Researcher: The target is the copper chaperone CopZ from Bacteroidota: MKTLQFTTNINCNCCVAAVKPLLDKESRIQKWHVATGEPQKTLTIETEELNTSDIQSLVGRAGFNAQPR

The starting nanobody, numbered sequentially along its chain, is: QVQLQESGGGLVQAGGSLRLSCAASGRTEDIHSMGWFRQAPGKEREFVAAISVYDGDTKYVDSVKGRFTISRDNSKNTVYLEMNSLKPEDTAVYYCGARDFGGRNWERESDYDYWGQGTQVTVSS

Predicted structure:
């Protein structure tokens, strides 16, 4: 199990609701969290198999940006 | 720290209705979903229903679909369970739970870190 963190532009509950279906559909993501109350809007991903590039692609399909920290 | 306080339990005849409430306080901005579990005497705690804070998406155990409705009031950080057409097998202590992350398996009890004290629901035949 590894933890990946990203700075994102996921800045509101509507934005979180937009990424949720894509993150939840991915069976290789065990847990995810978006800290919308923080300036960096940190997305935290727990996964055994996925890498930062995979997460950037998923977030991009929802219309948002994720930069690895 | 998140604190959960349940209310609304009681005694009701079969076919009747009850509405449970769960009020969240503390660091409620960290909550991603809230749910209801129930435990009958001598049985394990089982999942009943859950709701997403973000989009109101819901999940129900099959045995309560069409009879129970989970809903939320974002302005009060409160989740409700409207229970209709109650049956004696619905008798249990109902617990409200909250988790601070997203993901699959909303029904997994071990993923919920915050719990209320429980409220007794008794359905007489």
């Amino acid at each position: 199990m590894k933890t990946l963190q990203f700075t994102t532009n996921i800045n509101c509950n509507c934005c979180v609701a937009a990424v949720k279906p894509l993150l939840d559909k991915e069976s290789r993501i065990q847990k995810w969290h978006v800290a919308t109350g923080e300036p960096q809007k940190t997305l935290t991903i727990e996964t055994e198999e996925l890498n930062t590039s995979d997460i950037q692609s998923l977030v991009g399909r929802a219309g948002f940006n994720a930069q690895p920290r | 720290q998140v604190q959960l306080q349940e209310s609304g339990g009681g005694l009701v005849q079969a076919g009747g209705s009850l509405r449970l409430s769960c009020a969240a306080s503390g660091r409620t901005e960290d909550i991603h979903s809230m749910g209801w579990f129930r435990q009958a005497p001598g049985k394990e705690r089982e999942f009943v229903a859950a709701i997403s804070v973000y989009d109101g998406d819901t999940k129900y155990v099959d045995s309560v679909k069409g009879r129970f409705t989970i809903s939320r009031d974002n302005s009060k950080n409160t989740v409700y369970l409207e229970m209709n057409s109650l049956k004696p097998e619905d008798t249990a202590v109902y617990y409200c739970g909250a988790r601070d992350f997203g993901g699959r398996n909303w029904e997994r009890e071990s993923d919920y870190d915050y719990w209320g004290q429980g409220t007794q629901v008794t359905v007489s035949s």

Modeller: Every structure and outcome here is a computed prediction, not a measurement.

Researcher: The first candidate changes the binder's CDR3: D to W at position 100, F to L at 101 and G to L at 102. What happens?

Modeller: Predicted binding is weaker. In the starting design, D100 grazes target H33, F101 rests against target K31, and G102 makes a backbone-to-backbone hydrogen bond with target W32. The candidate has no reliable pose, so its contacts cannot explain the loss. The start remains the parent, the design that receives further substitutions.

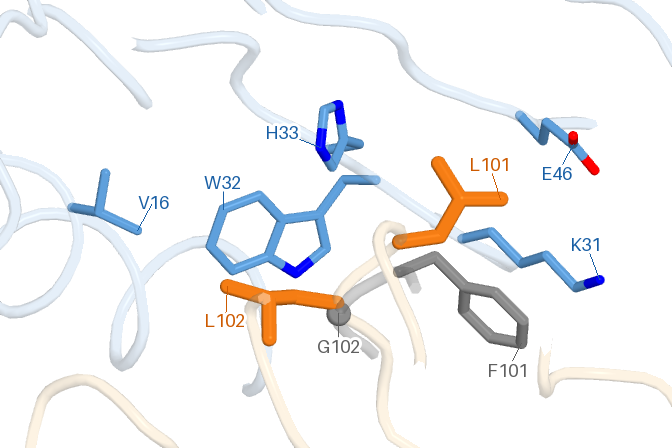
G to L at position 102 and F to L at 101, with old side chains gray, new ones orange and target residues, including K31, W32 and H33, blue. Only one of the repeated predictions is pictured each time, with dashes for its possible hydrogen bonds; the text follows the consensus of the predictions, so the two can differ.

Researcher: What about G to P at position 103 with R to G at 104?

Modeller: This also weakens predicted binding. The parent's G103 backbone hydrogen-bonds to target D24, and R104 lies against target S27. No dependable pose emerges. Proline lacks an amide hydrogen and restricts the backbone, which may not suit this loop.

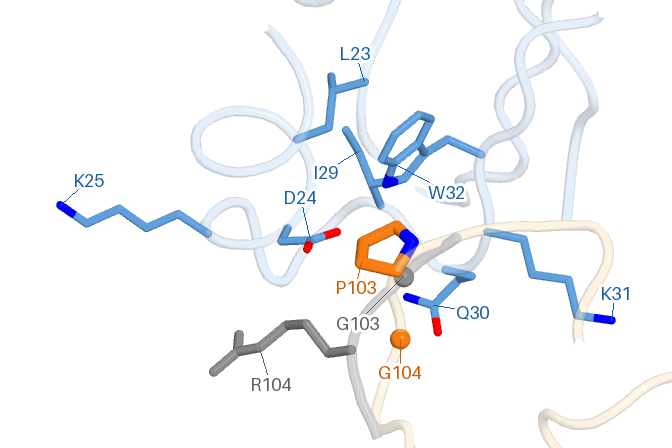
G to P at position 103 and R to G at 104, near target D24 and Q30.

Researcher: And Y to I at position 54 with G to K at 103?

Modeller: Binding is predicted to be weaker, with the pose uncertain. Y54 in CDR2 covers target N13, V16 and A17, a helical patch that isoleucine may cover less well. Lysine could also crowd the loop near target D24.

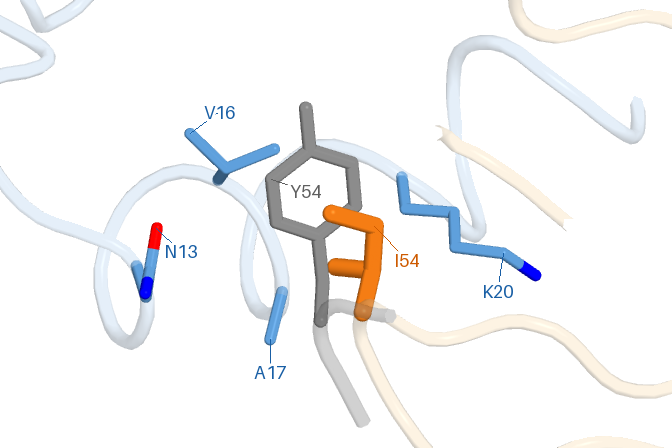
Y to I at position 54, beside target N13, V16 and A17.

Researcher: Suppose we take S to I at position 33, Y to F at 54 and D to E at 111?

Modeller: Predicted binding is much stronger, and this becomes the parent. D111 hardly reaches target K31, whereas the longer E111 forms a salt bridge with it. F54 keeps tyrosine's partners, and position 33 has no steady contact either way. Elsewhere, binder D30 and H32 gain hydrogen bonds to target H33 and V34 respectively, while binder G103 loses its bond to target D24 and binder W106 leaves target K20. The bridge plausibly helps, but no substitution is isolated.

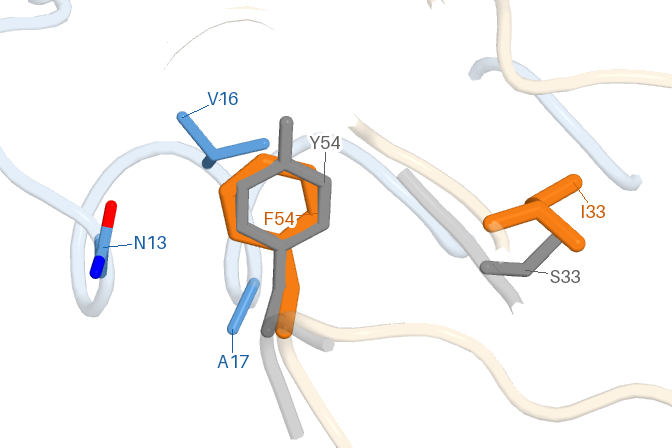
Y to F at position 54 and S to I at 33, with target N13, V16 and A17.

Researcher: How do R to V at position 104 and E to S at 111 fare?

Modeller: They make modelled binding far weaker. The parent's R104 hydrogen-bonds to the target backbone at D24, E26 and Q30, while valine merely leans on Q30. S111 gives up the bridge to target K31. Losing these polar anchors probably loosens CDR3.

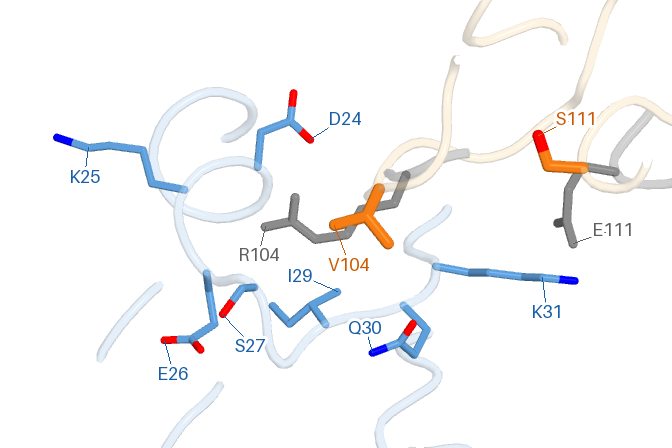
R to V at position 104 and E to S at 111, with target D24, E26, Q30 and K31.

Researcher: What follows from F to W at position 54 and D to Q at 57?

Modeller: Much weaker predicted binding, without a trustworthy pose. Tryptophan may be too large for F54's place on the target helix, and neutral glutamine cannot reproduce the salt bridge from D57 to target K20.

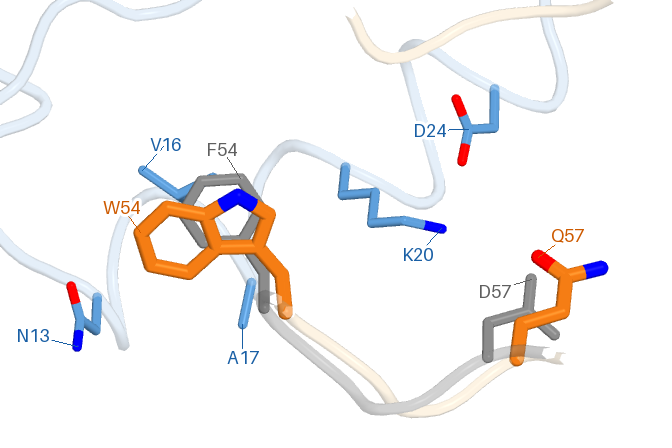
F to W at position 54 and D to Q at 57, near target V16, A17 and K20.

Researcher: Take H to P at position 32, D to S at 100 and E to R at 111.

Modeller: Computed binding is far weaker, and the placement is unresolved. Binder H32 nestles against target W32, H33 and V34 and hydrogen-bonds to the V34 backbone, a role proline is unlikely to fill. D100 only brushes target H33, but arginine at 111 would bring a positive charge toward target K31.

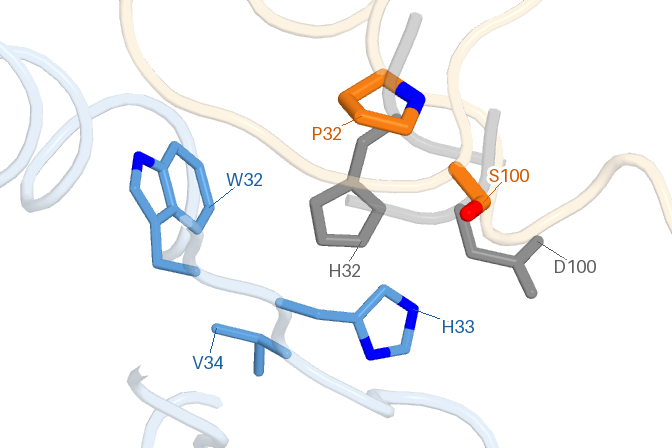
H to P at position 32 and D to S at 100, beside target W32, H33 and V34.

Researcher: What of F to K at position 54 with D to N at 55?

Modeller: The prediction is much weaker binding, with no settled pose. The candidate loses both the ring against the target helix and the charge that lets D55 pair with target K20. That lysine might also repel the new K54.

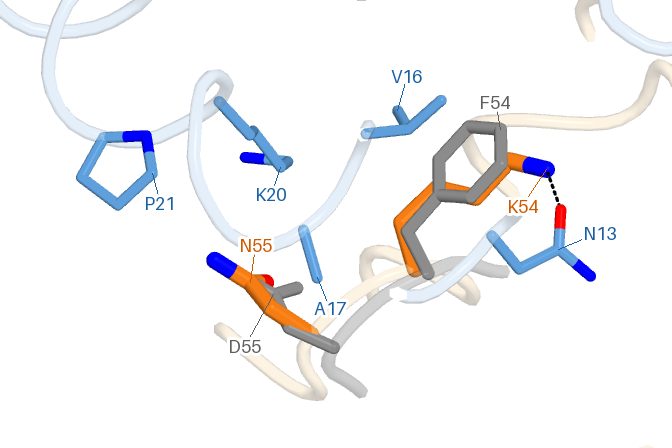
F to K at position 54 and D to N at 55, near target V16, A17 and K20.

Researcher: And D to S at position 55, D to Y at 100 and R to N at 104?

Modeller: Again, predicted binding is far weaker. Serine cannot keep D55's bridge to target K20, asparagine lacks R104's reach toward the target backbone, and tyrosine adds bulk near target H33. Without a reliable pose, these remain possible causes.

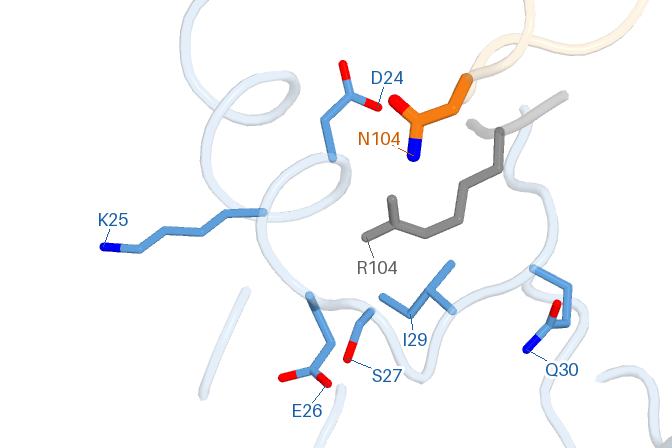
R to N at position 104, with target D24, E26 and Q30.

Researcher: What does F to R at position 101 do alone?

Modeller: It greatly weakens predicted binding and leaves no convincing pose. The parent's F101 sits against target K31, W32, H33 and T44. That surface appears to suit a flat, nonpolar ring better than a flexible positive side chain, especially beside a lysine.

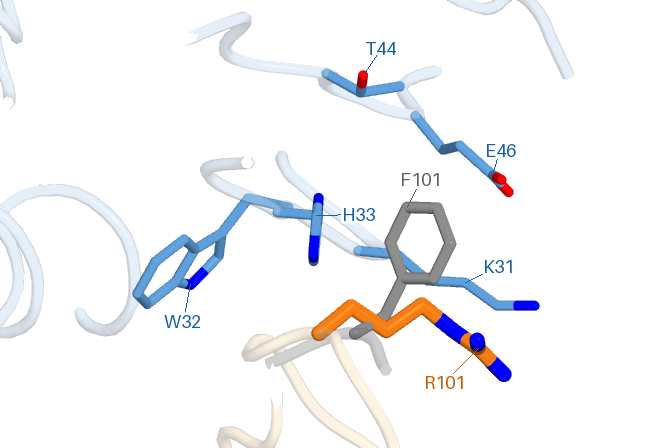
F to R at position 101, among target K31, W32, H33 and T44.

Researcher: Consider S to D at position 52, D to E at 57 and E to D at 111.

Modeller: Binding is expected to be much weaker. S52 scarcely meets target K20, whereas D52 forms a salt bridge with it, and E57 preserves the existing one. However, the shorter D111 loses target K31, and binder D30 and H32 lose their hydrogen bonds to target H33 and V34 respectively. Extra pairing with K20 apparently cannot compensate.

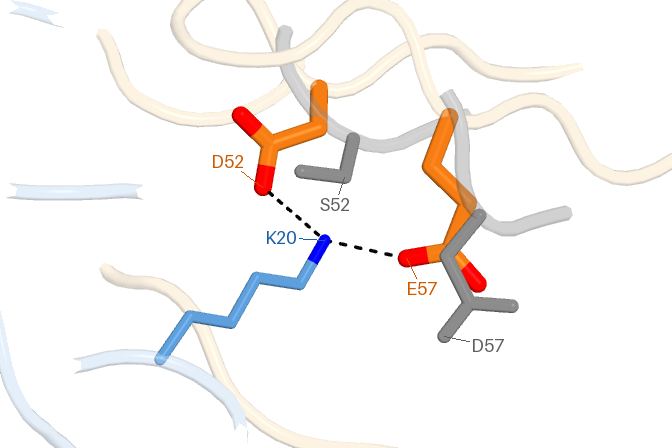
D to E at position 57 and S to D at 52, around target K20.

Researcher: How about D to Y at position 57, R to L at 99 and F to Y at 101?

Modeller: Modelled binding comes out far weaker, and the pose is doubtful. Y57 lacks the charge that pairs with target K20, and Y101 adds a hydroxyl where F101 meets the target strands. R99 only skims target K31. The effects cannot be separated.

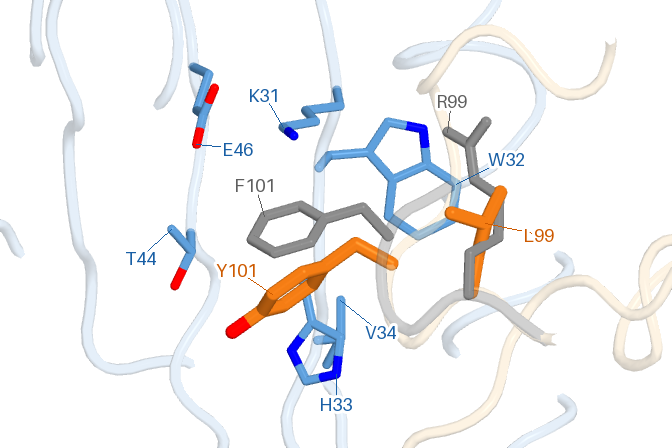
F to Y at position 101 and R to L at 99, overlaid on the parent's pose beside target K31, W32 and H33.

Researcher: What comes of F to Q at position 101, G to Y at 103 and R to Q at 104?

Modeller: Far weaker predicted binding, with no clear placement. The glutamines remove F101's ring and shorten R104's reach toward target D24 and E26. G103 lies lightly against target D24 and Q30 through W32, where tyrosine may not fit.

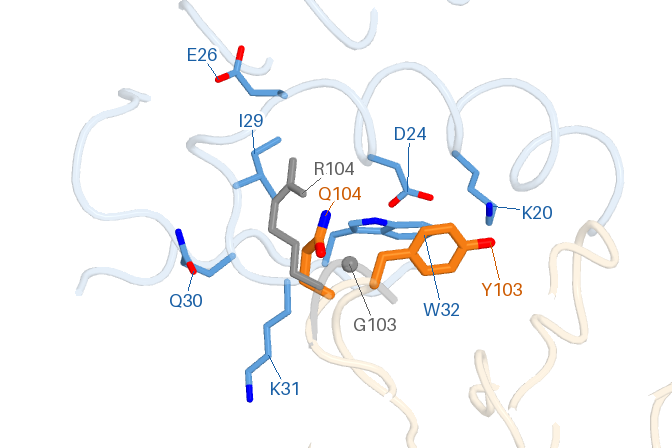
R to Q at position 104 and G to Y at 103, overlaid on the parent's pose near target D24, E26 and Q30.

Researcher: And D to S at position 30 by itself?

Modeller: Predicted binding is stronger, making this the parent. Both residues hydrogen-bond through their backbone to target H33, and serine actually loses aspartate's packing against it. The gain belongs to this substitution, but the contacts do not explain it.

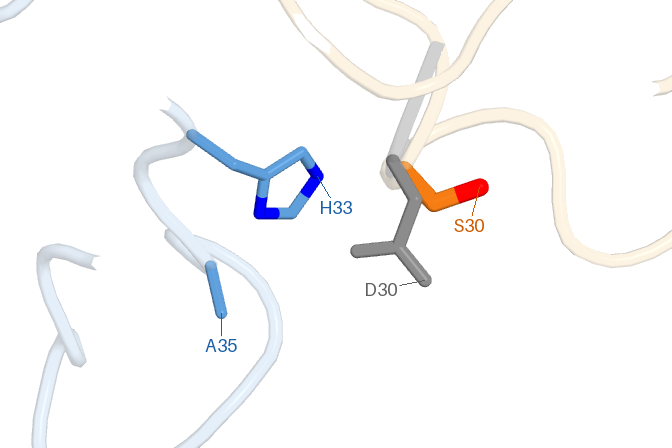
D to S at position 30, beside target H33 and A35.

Researcher: What happens with F to I at position 54 and R to I at 104?

Modeller: Computed binding becomes much weaker. I54 still touches target V16 and A17 but trades N13 for K20. I104 retains the backbone bond with target Q30 while losing the bonds to D24 and E26. Nonpolar contact seems a poor replacement for arginine's hydrogen bonding, though the missing ring may matter too.

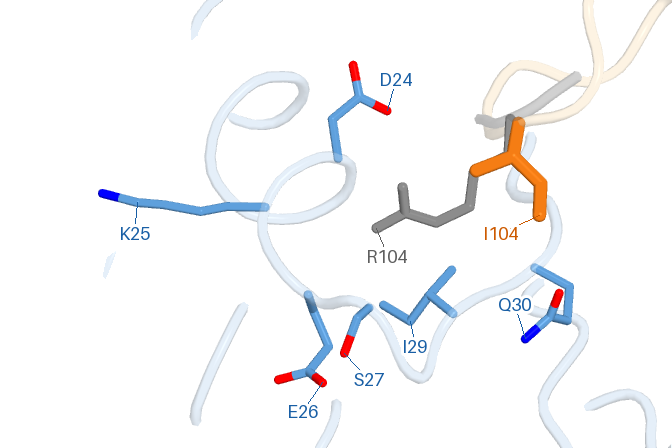
R to I at position 104, near target D24, E26 and Q30.

Researcher: How does D to E at position 57 fare with N to G at 105?

Modeller: The pair strengthens predicted binding and is carried forward. E57 keeps the bridge to target K20, despite approaching the like charge of target D24. Position 105 has no steady contact before or after. Glycine might ease the loop's shape, but the contacts reveal no clear cause.

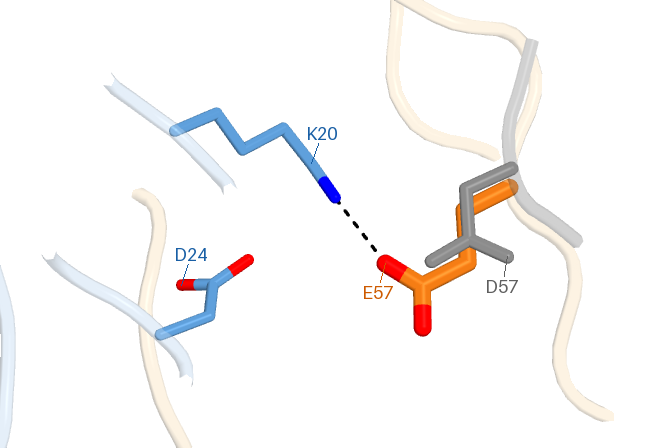
D to E at position 57, with target K20 and D24.

Researcher: And H to N at position 32 with F to M at 54?

Modeller: Binding is predicted to be far weaker. N32 loses histidine's hold on target W32, H33 and V34. M54 only grazes target N13 and T36, leaving V16 and A17. Both sites seem to prefer the parent's rings.

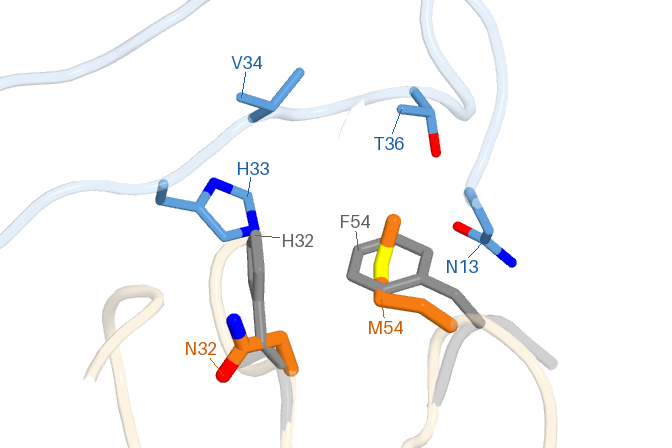
F to M at position 54 and H to N at 32, with the parent overlaid on the new pose near target N13, H33, V34 and T36.

Researcher: What about S to D at position 30 with H to F at 32?

Modeller: Predicted binding is much weaker, with no dependable pose. D30 undoes a favorable substitution beside target H33. Phenylalanine keeps a ring at 32 but lacks histidine's nitrogens, probably costing the bond to the target's V34 backbone.

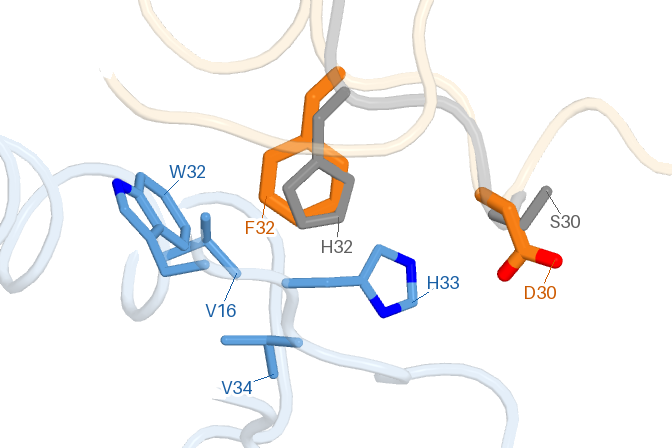
H to F at position 32 and S to D at 30, beside target W32, H33 and V34.

Researcher: Which design is best overall?

Modeller: The one carrying S30, I33, F54, E57, G105 and E111, with a confidently modelled interface and much stronger predicted binding than the start: QVQLQESGGGLVQAGGSLRLSCAASGRTESIHIMGWFRQAPGKEREFVAAISVFDGETKYVDSVKGRFTISRDNSKNTVYLEMNSLKPEDTAVYYCGARDFGGRGWERESEYDYWGQGTQVTVSS

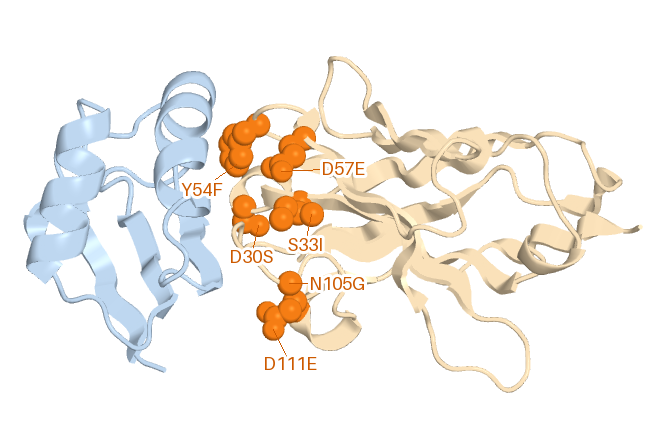
The final complex, with the target pale blue, the binder pale orange and side chains differing from the start as orange spheres.

Researcher: What does this target want from a binder?

Modeller: The predictions favor rings on its helix and strands: F54 against target N13, V16 and A17, F101 against target K31 through H33 and T44, and a hydrogen-bonding H32 beside target V34. They favor acids facing its lysines, with D55 and E57 at target K20 and E111, rather than the shorter aspartate, at target K31. Binder R104 and G102 secure the target's backbone through hydrogen bonds, and serine is preferred to aspartate at binder position 30.

They disfavor arginine at 101, and candidates that replace those rings, neutralize those acids, shorten R104 or enlarge the glycines at 102 and 103. Most of these substitutions come in combination, so the individual preferences are inferences.